User: The target is a DUF551 domain-containing protein: MSKWIKCSEMLPGNGCTDKEFLVYETLNNAVQHDYYIVPDDGRKPFWNHYGKYVTHWMPLPEPPQE

The starting antibody Fv, numbered sequentially along each chain, is: VH: EVQLVESGGGLVKPGGSLKLSCAASGFDFSDYSMSWVRQSPEKRLEWVAEVSSSGIFTYYPDTLTGRFTISRDNAKNTLYLEMTSLRSEDTAMYYCASYKNHFAYWGQGTLVTVSA VL: DIVMTQSPSSLAVSVGEKVTMSCRSSQSLDDDDDEAYNLAWFQQKPGQSPKMLIYWDDKRSSGVPDRFTGSGSGTDFTLTISSVQAEDLAVYYCKQNIYPQTFGGGTKLEIK

Modelled complex:
Amino acid sequence: MSKWIKCSEMLPGNGCTDKEFLVYETLNNAVQHDYYIVPDDGRKPFWNHYGKYVTHWMPLPEPPQE
Amino acid sequence: EVQLVESGGGLVKPGGSLKLSCAASGFDFSDYSMSWVRQSPEKRLEWVAEVSSSGIFTYYPDTLTGRFTISRDNAKNTLYLEMTSLRSEDTAMYYCASYKNHFAYWGQGTLVTVSA
Amino acid sequence: DIVMTQSPSSLAVSVGEKVTMSCRSSQSLDDDDDEAYNLAWFQQKPGQSPKMLIYWDDKRSSGVPDRFTGSGSGTDFTLTISSVQAEDLAVYYCKQNIYPQTFGGGTKLEIK
């Protein structure tokens, strides 16, 4: 069973730019979707919608199987 | 290459329903979240709905919750917006947009007119 | 919800002039250490759908000319056109990325 990953412990890798994840964010104290961004212009990696408010993440579930 | 084509707009009476479609091609549709954005006759832009790439998470402004339903069929590369209890203020051009390249790809829109 | 306020609502300039327009949010969009970039600018020419100009506060979308510059942070953002061209006749909208996403009311740019 997937568990929340603390951003302080580990972030998605550089191959994950523009990939969607489940996140927990502290602006609204809610579970959201967000995108992890690894820019190609020298900026630090960041979460597209919730930025520093993202404290935990996990992969999206796999699609349902037939 | 990337194409988003909306359809299903038209004239409808208040209280009525419509279901909009957006056919996507030229990219891996199932990798990206999708949105509907509308533009009123007064040219105000309003984000209407968003659905995650898997279809599991949906987001709406509070004022539209319960009346509008966004969904997607990743096997058909198609995005949908089901609208119910339509009001005259829902009259707008409805655009389909993809997160791909940070919402750089918008369709041409489909017009919805709600009039007695 | 975060309210986005644009000013001026319209302006008219001659070709070659510099234009600035403002977008202000009702609460901060970015952090102090540049770890969030929640503002975008769109251009909508007459009869067309909106097109992305600027995302991540100041990143030009592909094919957008160098004369367009996004700047600002926190609650105050500016779009600058360094030397306006006739084809820049459009309405310009800002948008913030935090849910629920919201647009400003637009700034109409006219060419004298």

Advisor: Every structure and binding outcome discussed here is a computed prediction, not a measurement.

User: Is binding to the target preserved, improved, or reduced following VH E50T/VL A36S?

Advisor: Predicted binding is reduced. Neither this design nor the starting one settles into a reliable pose, so contacts cannot explain the drop. The starting design remains the reference, the best so far, on which new edits are made.

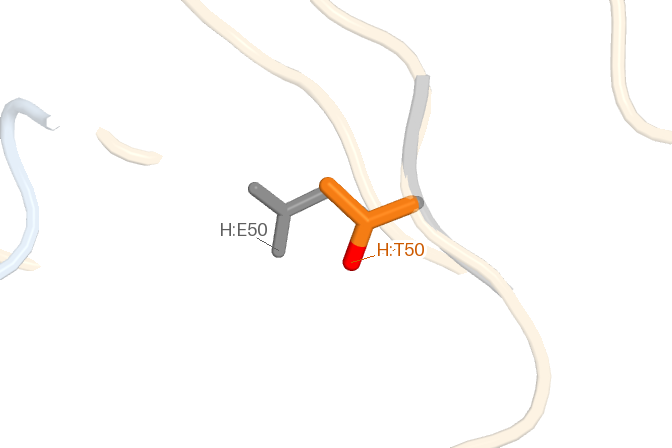
VH E50T, with the old binder overlaid on the new pose, the old side chain gray and the new orange; target residues, blue in close-ups, are too distant to appear. The close-ups each come from a single predicted structure, whose polar contacts are dashed; the text follows the consensus of the predictions, so the two can differ.

User: I'm planning to introduce VH Y32F. What happens to binding?

Advisor: Binding is expected to stay put. The edit removes a hydroxyl from CDR-H1, but the antibody's placement is still too uncertain to assign contacts. The reference is unchanged.

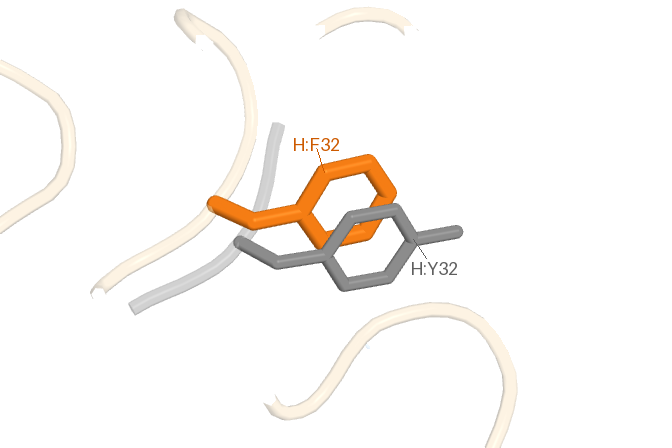
VH Y32F, with no target residue near enough to draw.

User: Say what VL D33S/Y99R does to the interaction with the target.

Advisor: It greatly tightens the predicted interaction, and this design becomes the reference. A defined pose now emerges. VL R99 in CDR-L3 hydrogen-bonds to the backbone and side chain of target H33 and to target H49, and lies against target H49 and Y50. Arginine's reach and multiple hydrogen-bond donors plausibly suit this aromatic patch. VL S33 in CDR-L1 has no lasting target contact, but since the edits come together, neither gets sole credit.

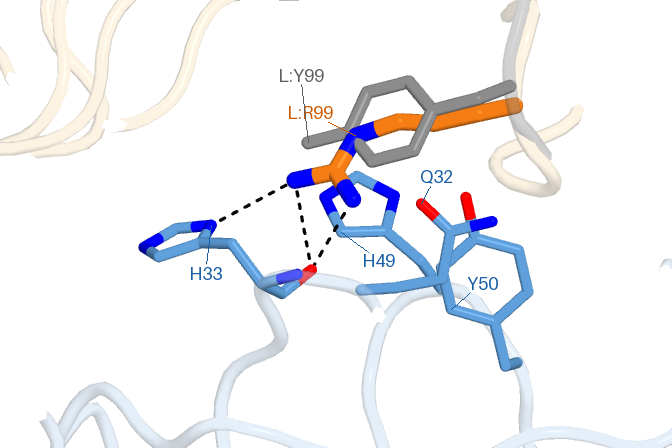
VL Y99R with target Q32, H33, H49 and Y50.

User: Is binding preserved, improved, or reduced following VL R99K?

Advisor: It is reduced in the prediction. Lysine still rests against target H49 but loses arginine's hydrogen bonds and its contact with target Y50. VH Y59 also lets go of target Q32 and H33, while VL E35 gains contact with target K52. Positive charge alone seems insufficient here without arginine's flat, branched tip.

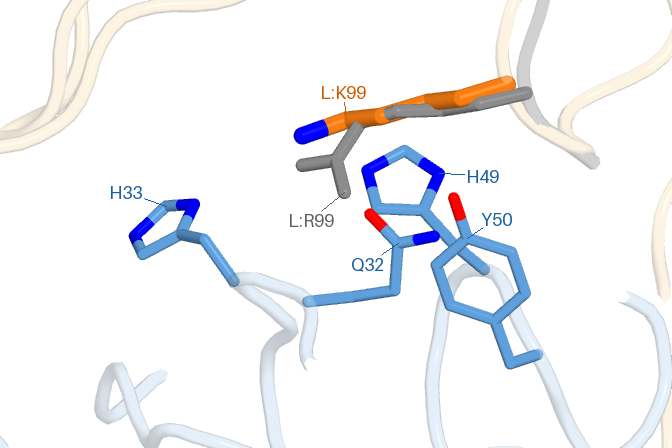
VL R99K with target Q32, H33, H49 and Y50.

User: What happens to binding if I introduce VL D58T?

Advisor: Computed binding stays about level, so the reference stands. In CDR-L2, the salt bridge to target R43 becomes a hydrogen bond from threonine, and VL W56 stops packing against that arginine. A neutral polar partner apparently serves about as well as a charged one.

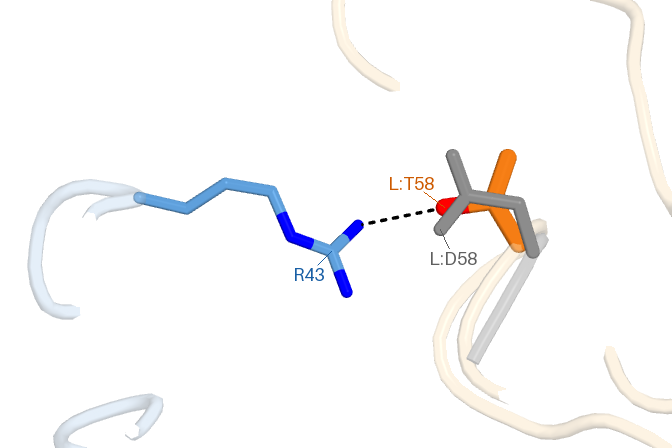
VL D58T with target R43.

User: Say what VH Y99F does to the interaction.

Advisor: Nothing notable; the modelled interaction holds, and the edit is not kept. This CDR-H3 tyrosine hydrogen-bonds to target D18 and packs against target D18 and Y35, whereas phenylalanine only grazes Y35. The hydroxyl and its bond therefore seem to add little.

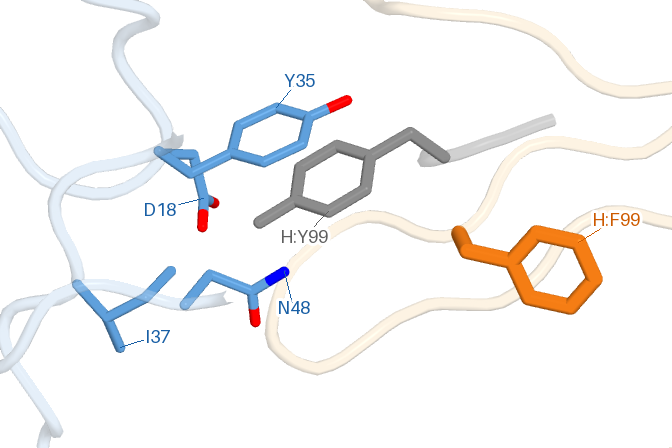
VH Y99F with target D18, Y35, I37 and N48.

User: Is binding preserved, improved, or reduced following VL N97D/I98V?

Advisor: Predicted binding is sharply reduced. In CDR-L3, VL N97 hydrogen-bonds to both the backbone and side chain of target N48. Aspartate loses these bonds, keeping only the one from its own backbone to target H49. Valine at VL 98 brushes target L27 and H49, just as isoleucine does. The likelier cause is the replacement of an amide by a charged group that cannot donate hydrogen bonds, though neither edit is tested alone.

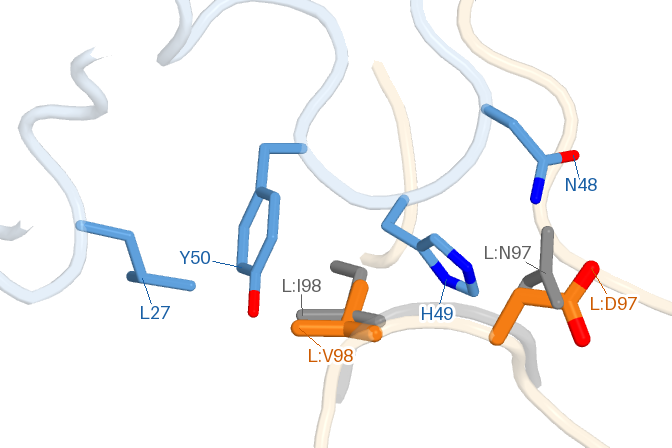
VL N97D/I98V with target L27, N48, H49 and Y50.

User: I'm planning to introduce VL Q101K. What happens to binding?

Advisor: Binding is predicted to fall steeply. The CDR-L3 glutamine only skims target H49, while lysine hydrogen-bonds to it. Meanwhile, VH Y99 loses its bond to target D18, and VL W56 its packing against target R43. Each of those losses is tolerated in an earlier design, so the contacts do not readily explain a drop this large. One possibility is that lysine's charge is costly to shield from water here.

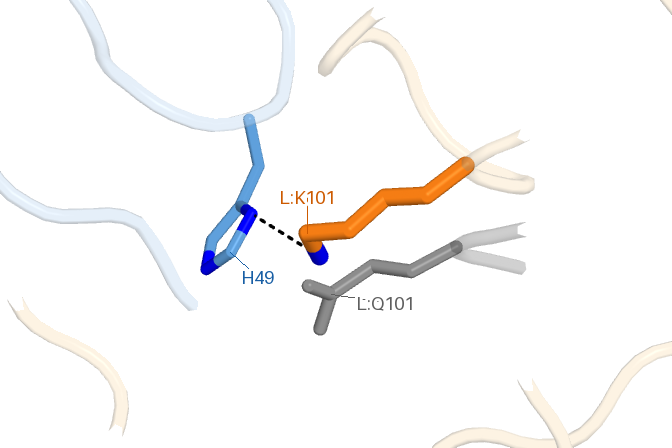
VL Q101K with target H49.

User: Say what VL N38L does to the interaction.

Advisor: It tightens the modelled interaction, and the edit joins the reference. Asparagine at this CDR-L1 position makes only glancing contact with target N48 and H49. Leucine packs against target F46 and N48, and VL A36 also meets F46. Covering that aromatic ring with nonpolar side chains probably helps, even though VH Y59 loses its contacts with target Q32 and H33.

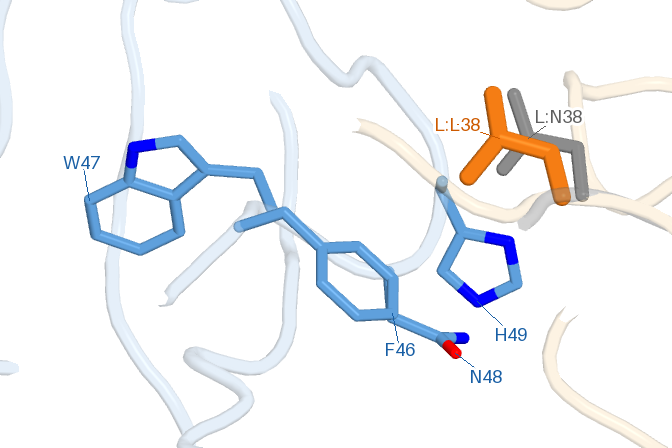
VL N38L with target F46, W47, N48 and H49.

User: Is binding preserved, improved, or reduced following VH S33E/S53D?

Advisor: It is predicted to improve, making this design the reference. In CDR-H1, VH E33 keeps serine's packing against target Y35 but hydrogen-bonds to target H49 instead of Y35. In CDR-H2, VH D53 gives up serine's hydrogen bonds to target E20, bonds to target Y35 and packs against both, despite sharing E20's negative charge.

VH Y59 regains its bonds to target Q32 and H33, VH K100 replaces VH Y99 against target D18, and VH I56 leaves target P63. The rearranged network seems to outweigh any repulsion, but each edit's share is unknown.

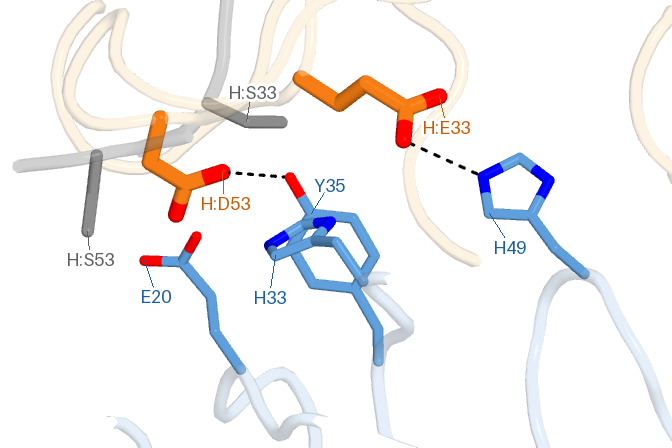
VH S33E/S53D with target E20, H33, Y35 and H49.

User: What happens to binding if I introduce VL D30S/A36V?

Advisor: Predicted binding hardly moves, so the reference stays. In CDR-L1, VL D30 only grazes target K52, whereas serine forms a backbone-to-backbone hydrogen bond with it. VL A36 has no steady contact in the current reference, while valine packs against target R43 and F46.

VL D31, D32 and E35 gain contacts too, but VL Y37 loses its packing against target R43 and F46, and VL W56 its backbone bond to R43. The loop appears to trade one set of contacts for another.

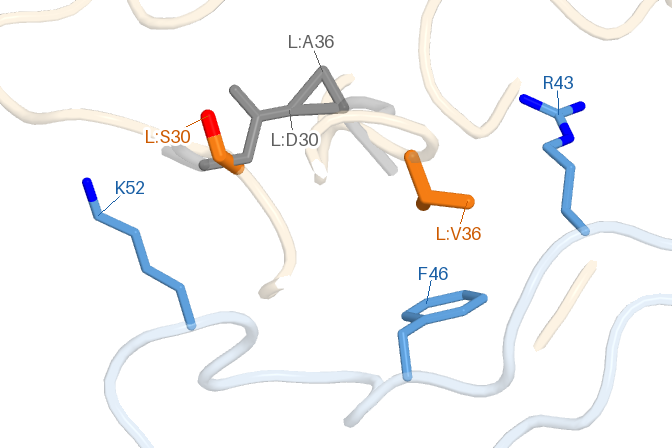
VL D30S/A36V with target R43, F46 and K52.

User: Say what VL E35D/A36V does to the interaction.

Advisor: Nothing notable; the computed interaction holds, and neither edit is kept. VL E35 in CDR-L1 lies against target K44 and forms a salt bridge with it, while the shorter aspartate merely brushes target R43. This time valine, like alanine, finds no steady partner. The VL W56 backbone bond to target R43 and a VL R99 bond to target H33 also go, at little apparent cost.

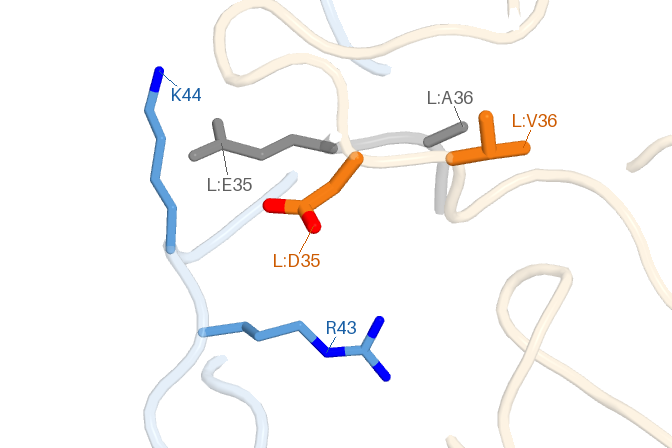
VL E35D/A36V with target R43 and K44.

User: Is binding preserved, improved, or reduced following VL E35D alone?

Advisor: It is preserved in the prediction, and the reference is unchanged. Aspartate loses the packing and salt bridge with target K44 and finds no lasting replacement. That ion pair seems dispensable, as salt bridges often are when water competes for the charges.

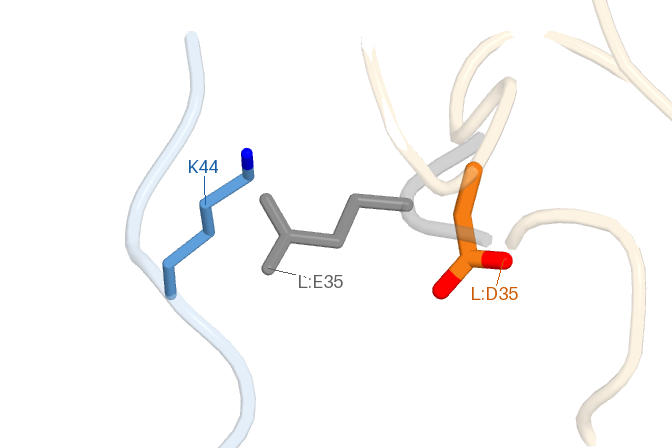
VL E35D with target K44.

User: I'm planning to introduce VL D32A/E35D. What happens to binding?

Advisor: Binding is expected to stay put, so the reference stands. Neither aspartate nor alanine at VL 32 holds a target contact, and VL D35 exchanges the bridge to target K44 for faint contact with target F46 and K52. This acidic stretch of CDR-L1 appears tolerant of both changes.

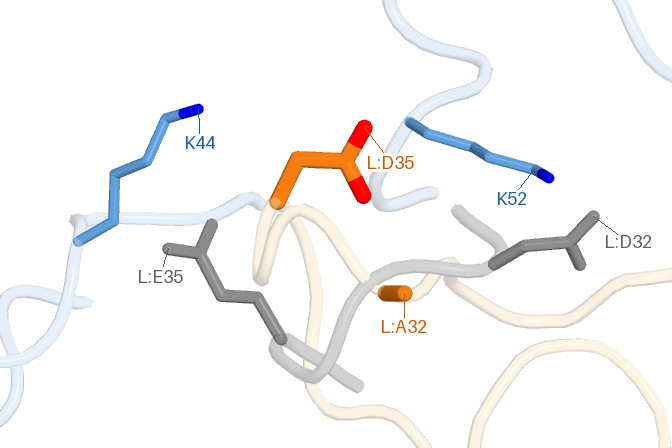
VL D32A/E35D with target K44 and K52, the old binder overlaid on the new pose.

User: Say what VH F57N does to the interaction.

Advisor: It loosens the predicted interaction. The CDR-H2 phenylalanine sits against target L22, H33 and L60. Asparagine keeps the H33 contact and hydrogen-bonds to target E20 and H33, but leaves both leucines. VH D53 also loses its packing against target E20, VH Y59 its bond to target Q32, and VL R99 a bond to target H33. The new polar bonds apparently cannot replace a large ring on this hydrophobic patch.

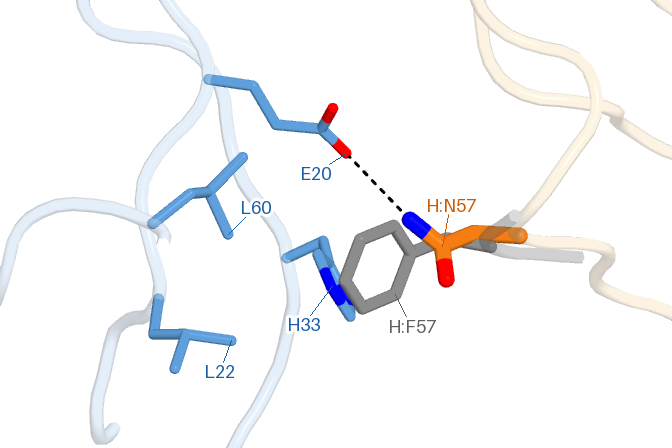
VH F57N with target E20, L22, H33 and L60.

User: Which design is best overall?

Advisor: The design carrying VH S33E/S53D and VL D33S/N38L/Y99R, which has a confidently modelled interface and is predicted to bind far better than the start: VH: EVQLVESGGGLVKPGGSLKLSCAASGFDFSDYEMSWVRQSPEKRLEWVAEVSDSGIFTYYPDTLTGRFTISRDNAKNTLYLEMTSLRSEDTAMYYCASYKNHFAYWGQGTLVTVSA VL: DIVMTQSPSSLAVSVGEKVTMSCRSSQSLDDDSDEAYLLAWFQQKPGQSPKMLIYWDDKRSSGVPDRFTGSGSGTDFTLTISSVQAEDLAVYYCKQNIRPQTFGGGTKLEIK

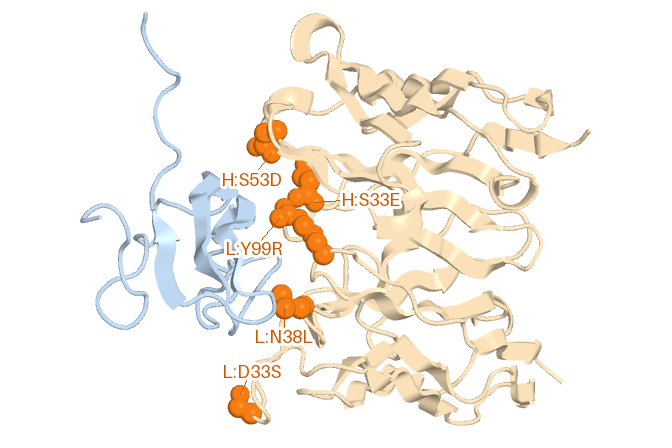
The whole final complex, with the target pale blue, the binder pale orange and the side chains that differ from the start as orange spheres.

User: What does this target want from a binder?

Advisor: The predictions favor hydrogen-bond donors in CDR-L3: arginine at VL 99 for target H33 and H49, and probably asparagine at VL 97 for target N48. They also favor hydrophobic cover, with leucine at VL 38 on target F46 and phenylalanine at VH 57 on target L22 and L60. The acidic VH E33 and D53 are favored as a pair around target Y35 and H49. VL Y37 and W56 add aromatic packing against target R43 and F46, though no edit tests them.

The salt bridges from VL E35 and D58 and the hydroxyl of VH Y99 look optional. The predictions argue against lysine at VL 99 or 101, against VL N97D/I98V, and against asparagine at VH 57, even where the new side chain gains a hydrogen bond.